Target, a bacterial response regulator or one domain of it: MANLLVIDDEESIRFSFSKFLTAEGHKVLTAKDYREALTRMDEAEFELILADIFLGDGWGIDILREVMRRNLKTRVIIMTAYPSAETLQDSFRMHAVDYLVKPLKQDGLIHSVNKALQI

Starting binder, a nanobody (VHH): QVQLQESGGGLVQAGGSLRLSCAVSGSTVTIYMMGWYRQAPGKQREFVASIIFFGKTFYRDSVKGRFTISRDNAKNTVYLQMNSLKPEDTAVYYCNAKTSSGSGGGELYDYWGQGTQVTVSS

Backbone model:
Amino acid sequence: MANLLVIDDEESIRFSFSKFLTAEGHKVLTAKDYREALTRMDEAEFELILADIFLGDGWGIDILREVMRRNLKTRVIIMTAYPSAETLQDSFRMHAVDYLVKPLKQDGLIHSVNKALQI
Amino acid sequence: QVQLQESGGGLVQAGGSLRLSCAVSGSTVTIYMMGWYRQAPGKQREFVASIIFFGKTFYRDSVKGRFTISRDNAKNTVYLQMNSLKPEDTAVYYCNAKTSSGSGGGELYDYWGQGTQVTVSS
């Protein structure tokens, strides 16, 4: 059981990922954009954050900077429908634990989360 | 080095329209997202709208349906069409560009323009 945050601008992604991960026994909160993600991080601690790379009002990679700035142990998975070598390199340089290409199937999502949580 | 220049601000009556432009120069690096932020006196800078390099757009809820962000790739310019303007839209509007690091260093960069004033009178 872990506290998870899912950050994605698409309601369908937030709903489906929350449903899948709650069914695995996790406690899941969601955020639709960068500002809301910061509010969630102010209010709770998370073992893992899944962040879409393009959030409109910010980069999902800026979540990695915020974790580092706050000196948190939180792990971050970056996900995107628009992969590139540059953003992959940037994500891992900023200590993302994984970089996932959307769309994700339920099994693929659960596998990546278990790997990031080391379970 | 990315340089951003805003234009198109000014004074307009409530209900009016303005079109902001942000011209991009000085770089061959990929610009992954461009957007507009605004800051009124005594307030924090807030997101207004953005567009990613494949064309998806994002809007602050309070401007949805009134503002439209668009891009002209041939001119390397991003526009913000602002319709049905309200006094609460009064602010300095800043253009933002988000890139990868310039030298393959992997750092993300935010570039900002100097800002253009928009004043909406009642």
């Amino acid at each position: 059981m872990a506290n998870l945050l899912v950050i994605d601008d698409e309601e369908s992604i937030r709903f489906s990922f929350s449903k899948f991960l709650t069914a695995e026994g996790h406690k899941v909160l969601t955020a639709k954009d960068y500002r809301e993600a910061l509010t969630r991080m102010d209010e709770a601690e998370f073992e893992l954050i899944l962040a879409d790379i393009f959030l409109g009002d910010g980069w999902g990679i800026d979540i990695l900077r915020e974790v580092m700035r706050r000196n948190l142990k939180t792990r971050v998975i970056i996900m995107t429908a628009y992969p590139s070598a540059e953003t992959l390199q940037d994500s891992f340089r900023m200590h993302a634990v994984d970089y996932l290409v959307k769309p994700l199937k339920q099994d693929g999502l659960i596998h990546s989360v278990n790997k990031a949580l080391q379970i | 080095q990315v340089q951003l220049q805003e234009s198109g601000g000014g004074l307009v009556q409530a209900g009016g329209s303005l079109r902001l432009s942000c011209a991009v120069s000085g770089s061959t690096v990929t610009i992954y997202m461009m957007g507009w932020y605004r800051q009124a006196p005594g307030k924090q800078r807030e997101f207004v709208a953005s567009i990613i390099f494949f064309g998806k757009t994002f809007y602050r809820d309070s401007v949805k349906g009134r503002f439209t962000i668009s891009r002209d790739n041939a001119k390397n310019t991003v526009y913000l069409q602002m319709n049905s303007l309200k006094p609460e839209d009064t602010a300095v509007y800043y253009c933002n560009a988000k890139t990868s690091s310039g030298s393959g260093g992997g750092e993300l960069y935010d570039y900002w323009g100097q800002g253009t004033q928009v004043t909406v009178s009642s």

The site combines target loops (Asp9, Glu10, Phe54 to Trp59, Tyr82) with helical residues including Ile61, Asp62, Arg65, Glu86, Asp90 and Met94. The binder's CDR2 and framework meet the loops, while CDR1 and CDR3 also reach the helices. Numbering is sequential along each chain, with no antibody scheme applied. All structures and binding effects here are computed, not measured, and may be mistaken.

## Round 1: Ser100

Histidine in place of Ser100, in the binder's CDR3, is inferior by the score. Both side chains touch the target's Glu86 and hydrogen-bond to its Asp90, so the contacts leave the difference unexplained.

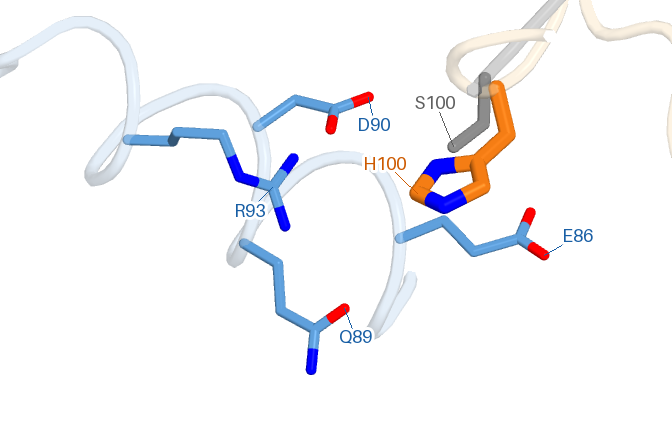
Histidine (orange) in place of binder Ser100 (gray), with target Glu86, Gln89, Asp90 and Arg93 (blue). In every panel, a dashed line is a polar contact in that particular model; a bond that most other predictions lack is treated as absent in the text.

## Round 2: Lys56

Threonine in place of the binder's Lys56 brings a large predicted loss. This CDR2 lysine forms salt bridges with the target's Asp9 and Glu10, whereas the variant has no reliable pose. Threonine, short and neutral, probably cannot serve that acidic pair.

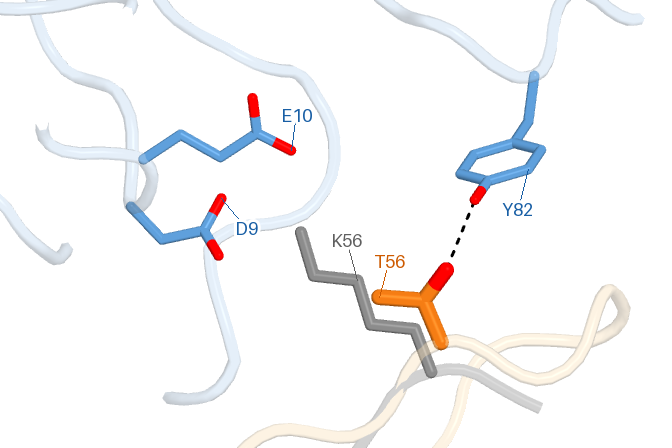
Threonine in place of binder Lys56, with target Asp9, Glu10 and Tyr82.

## Round 3: Lys98

With tyrosine in place of Lys98 in CDR3, the modelled interface deteriorates sharply. The lysine lies against the target's Gly58 and Trp59, and without it the binder cannot be placed with confidence. A rigid ring may not fit where the flexible chain does.

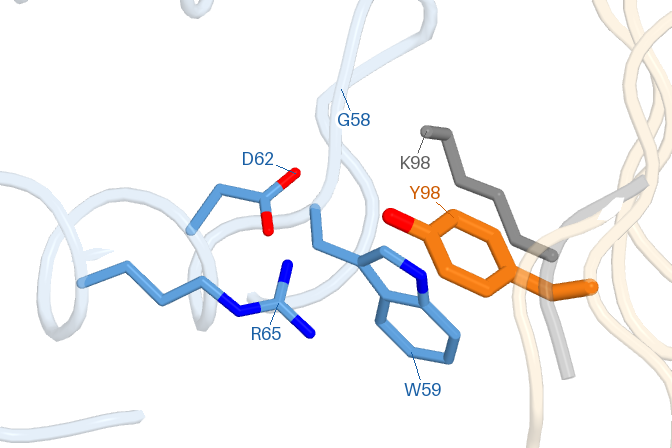
Tyrosine in place of binder Lys98, overlaid on the earlier pose, with target Gly58, Trp59, Asp62 and Arg65.

## Round 4: Phe54

Leucine in place of the binder's Phe54 makes predicted affinity much lower. The CDR2 phenylalanine rests on the target's Tyr82, but the leucine variant's position is uncertain. Hydrophobicity alone does not seem to be enough here.

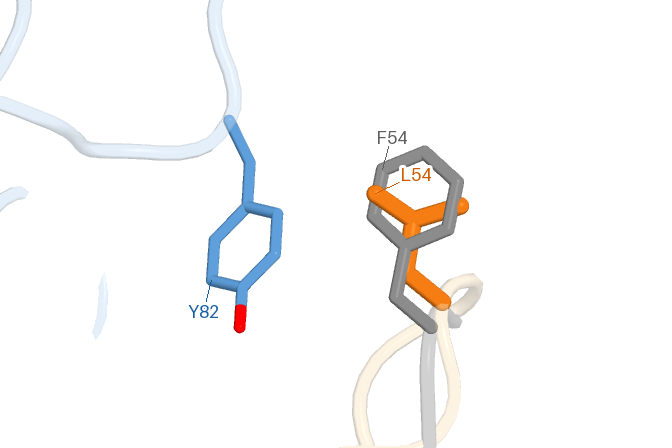
Leucine in place of binder Phe54, with target Tyr82.

## Round 5: Met33

Glutamine in place of Met33, in CDR1, gives a predicted loss. Methionine packs against the target's Phe54 and Gly56; glutamine trades this for a hydrogen bond to the Gly56 backbone. The bond apparently does not repay the lost nonpolar contact.

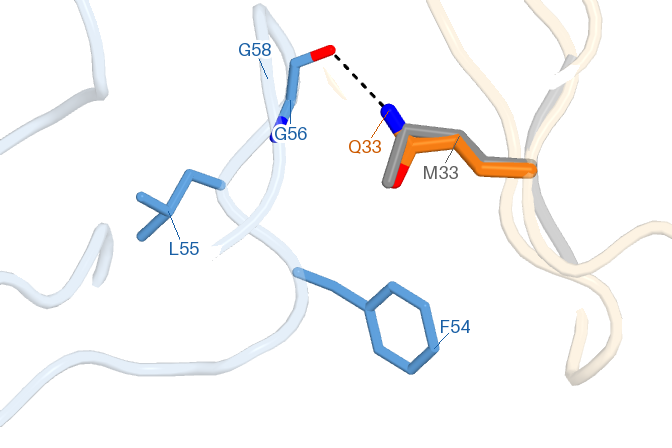
Glutamine in place of binder Met33, with target Phe54, Leu55, Gly56 and Gly58.

## Round 6: Phe58

Tyrosine in place of Phe58, in CDR2, leaves predicted affinity about the same. Either ring lies on the target's Asp9, Leu55 and Gly56, and the hydroxyl adds no hydrogen bond across the interface. The starting design remains the current lead.

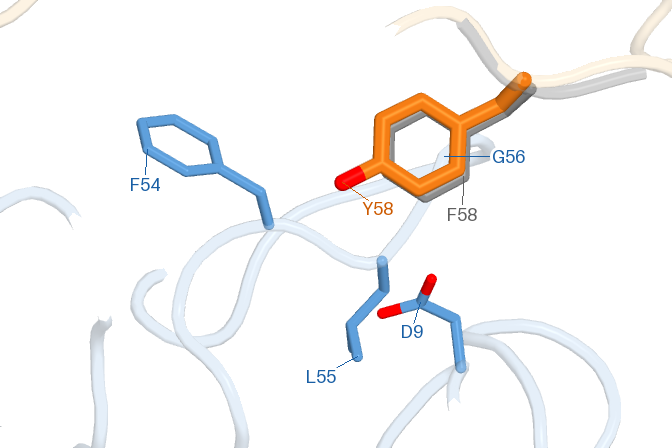
Tyrosine in place of binder Phe58, with target Asp9, Phe54, Leu55 and Gly56.

## Round 7: Phe58

Leucine in place of the binder's Phe58 is far inferior by the score. With the ring gone from the target's Asp9, Leu55 and Gly56, no dependable pose emerges. A flat face may cover this loop better than a branched chain can.

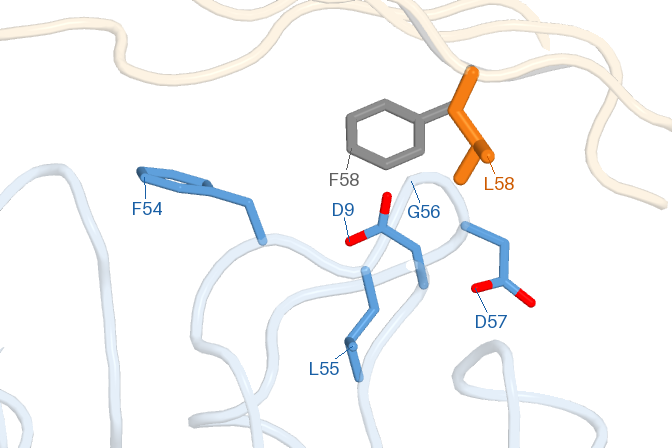
Leucine in place of binder Phe58, overlaid on the earlier pose, with target Asp9 and Phe54 to Asp57.

## Round 8: Phe58

Isoleucine in place of the binder's Phe58 produces a large predicted loss. The docking is again uncertain. Moving the branch nearer the backbone does not help, which strengthens the case for an aromatic ring.

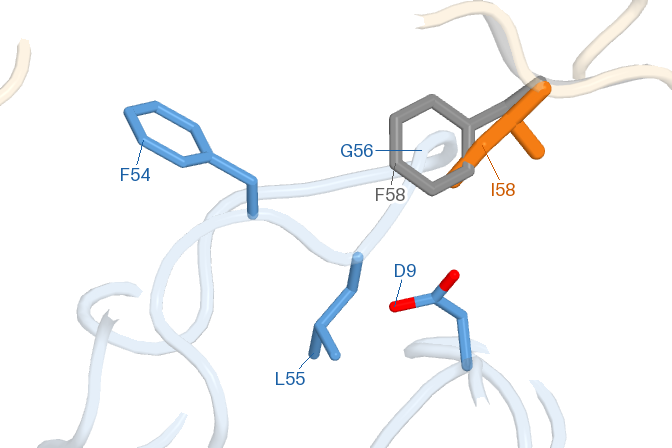
Isoleucine in place of binder Phe58, overlaid on the earlier pose, with target Asp9, Phe54, Leu55 and Gly56.

## Round 9: Tyr32

Leucine in place of Tyr32, in CDR1, is roughly level by the score. It keeps the packing on the target's Phe54, Trp59 and Thr87, but loses contact with Glu86 and the hydrogen bonds to that residue and Ser84. Elsewhere, binder Lys56 gains contact with target Tyr82, and binder Phe58 with target Phe54, perhaps compensating. The mutation is not kept.

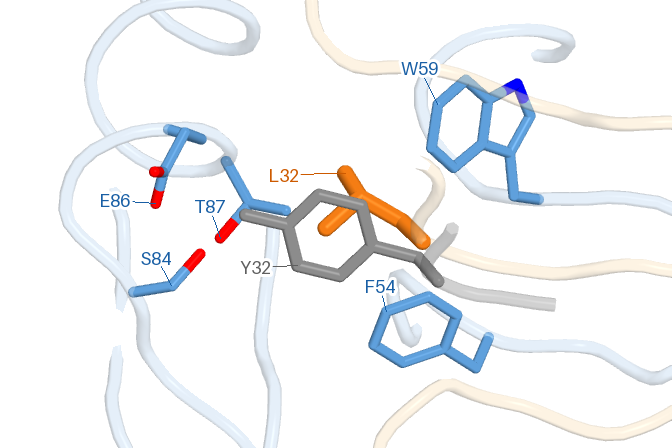
Leucine in place of binder Tyr32, with target Phe54, Trp59, Ser84, Glu86 and Thr87.

## Round 10: Leu108

With proline in place of Leu108 in CDR3, the modelled interface improves. Proline retains leucine's packing on the target's Ile61 and Asp90 and the backbone hydrogen bond to Arg65, and also reaches Trp59 and Met94. Its compact ring probably suits this largely nonpolar patch and may stiffen the loop. This variant becomes the current lead.

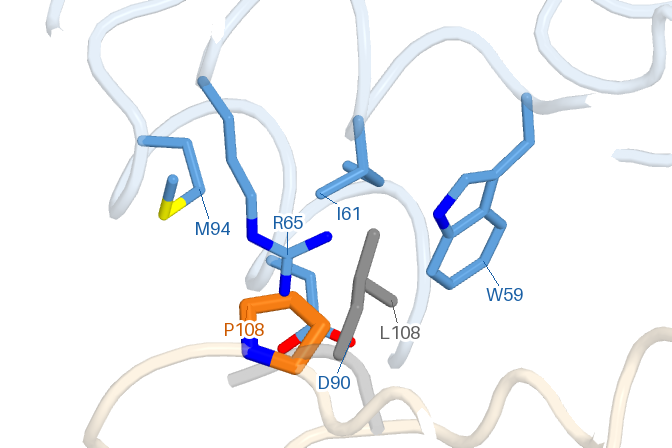
Proline in place of binder Leu108, with target Trp59, Ile61, Arg65, Asp90 and Met94.

## Round 11: Phe58

Tyrosine in place of the binder's Phe58, now alongside Pro108, yields a predicted gain. The ring stays on the target's Leu55 and Gly56, though it loses Asp9 in this model.

Other contacts shift too. Binder Tyr32 exchanges its hydrogen bond to target Glu86 for bonds to that residue's backbone and to Asp90, and binder Phe53 meets target Phe54. Binder Lys98 loses a salt bridge to target Asp62, and binder Ser100 no longer packs against Glu86. No single contact accounts for the gain. Since this mutation was neutral in round 6, its value may depend on Pro108. The current lead now carries both.

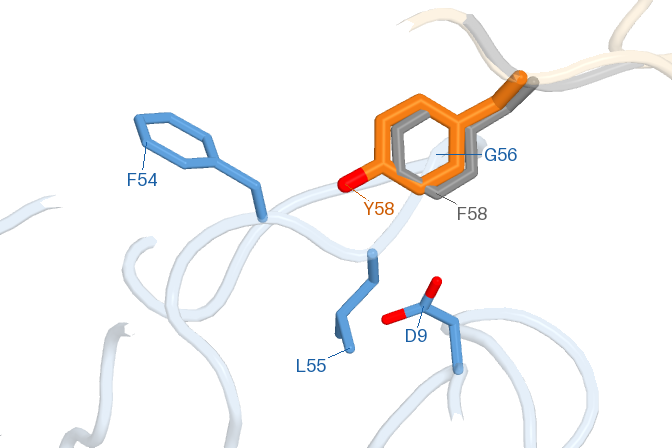
Tyrosine in place of binder Phe58, with target Asp9, Phe54, Leu55 and Gly56.

## Round 12: Pro108

Isoleucine in place of the binder's Pro108 leaves predicted affinity far lower. It keeps the contacts with the target's Trp59, Ile61 and Asp90 and the backbone bond to Arg65, and now packs against Arg65, but misses Met94.

Along CDR3, Ser100 and Ser101 lose hydrogen bonds to target Glu86 and Asp90 respectively, and Glu107 leaves target Met94, although Lys98 regains its salt bridge to Asp62. These changes suggest that proline helps shape the whole loop.

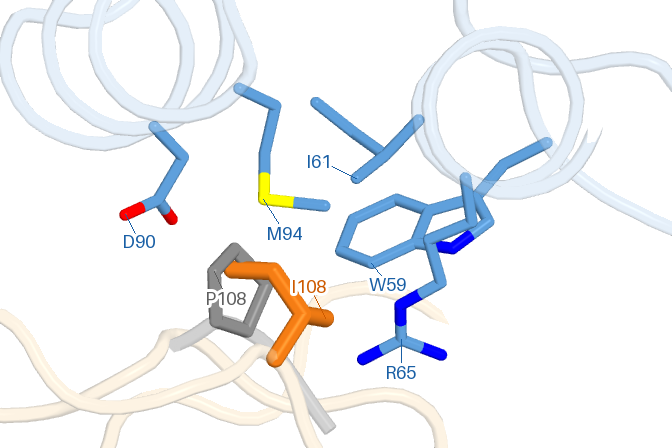
Isoleucine in place of binder Pro108, with target Trp59, Ile61, Arg65, Asp90 and Met94.

## Round 13: Ser50

The modelled interface deteriorates severely with threonine in place of Ser50, in CDR2. Serine hydrogen-bonds to the backbone of the target's Gly56, while the variant yields no trustworthy complex. Threonine keeps a hydroxyl, so its extra methyl may crowd this close approach.

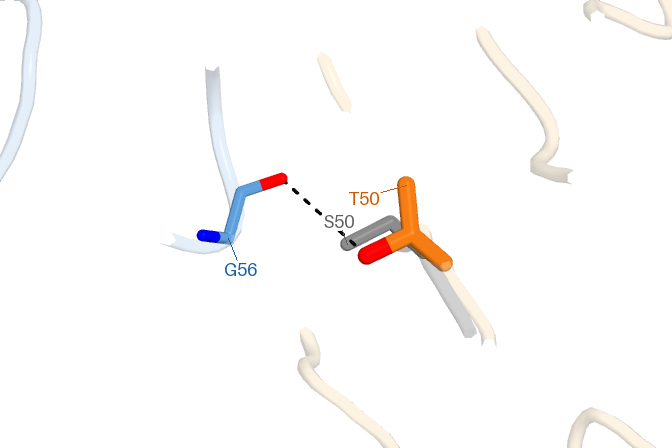
Threonine in place of binder Ser50, with target Gly56.

## Round 14: Phe54

Glutamine in place of the binder's Phe54 is superior by the score and joins the current lead. It rests on the target's Tyr82 as phenylalanine did, so the contacts do not explain the gain. A flat amide, like a ring, may lie against tyrosine better than leucine does, although leucine was tried in an earlier background.

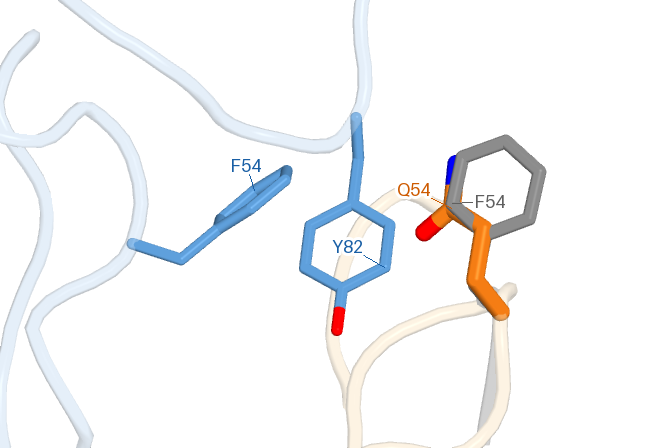
Glutamine in place of binder Phe54, with target Phe54 and Tyr82.

## Round 15: Tyr58

Leucine in place of the binder's Tyr58 causes a large predicted loss. In the current lead the ring covers the target's Asp9, Leu55 and Gly56; with leucine, no convincing pose is found. The apparent need for an aromatic residue persists in this background.

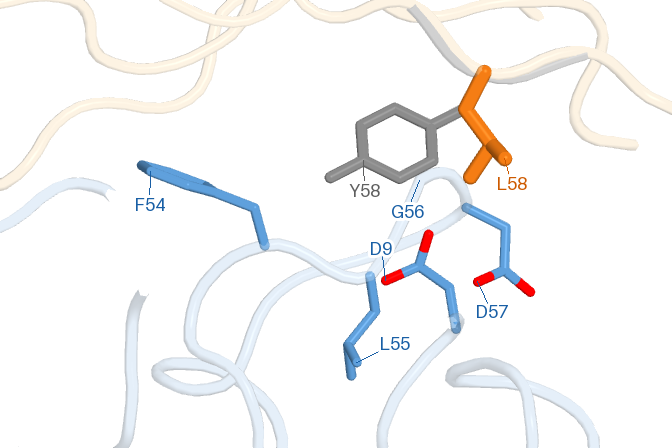
Leucine in place of binder Tyr58, overlaid on the earlier pose, with target Asp9 and Phe54 to Asp57.

## The final design

The best design comes from round 14, with glutamine in place of Phe54, tyrosine in place of Phe58 and proline in place of Leu108. It is far superior to the start by the score, and its interface is modelled with confidence.

Final sequence: QVQLQESGGGLVQAGGSLRLSCAVSGSTVTIYMMGWYRQAPGKQREFVASIIFQGKTYYRDSVKGRFTISRDNAKNTVYLQMNSLKPEDTAVYYCNAKTSSGSGGGEPYDYWGQGTQVTVSS

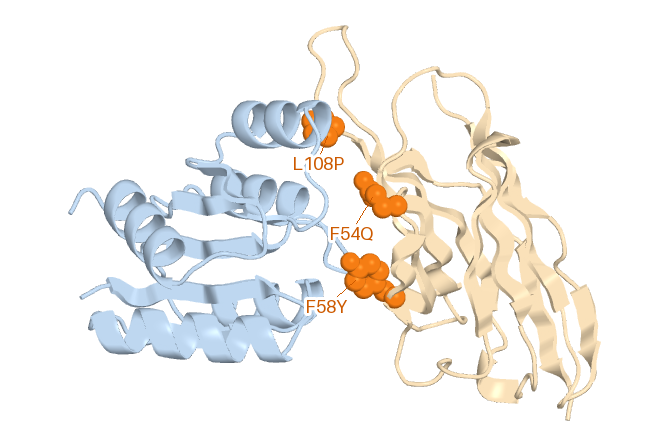
The whole final complex, target pale blue and binder pale orange, with side chains that differ from the start as orange spheres.

## What this target wants

Against the target's loops, the predictions favor binder Lys56 for the acidic Asp9 and Glu10, an aromatic residue at 58 over Leu55 and Gly56, and the small Ser50 and nonpolar Met33 beside Gly56. Glutamine at binder position 54 does best against target Tyr82. Framework Tyr37 and Phe47 also contact target Asp57, but are untested.

Toward the helices, the predictions favor binder Pro108 on the patch formed by Trp59, Ile61 and Met94, with Lys98 along Trp59 and Ser100 near Glu86. Binder position 32 accepts tyrosine or leucine in the starting background.

They disfavor branched aliphatic residues at binder position 58, leucine at 54, isoleucine at 108, threonine at 50 or 56, glutamine at 33, tyrosine at 98 and histidine at 100.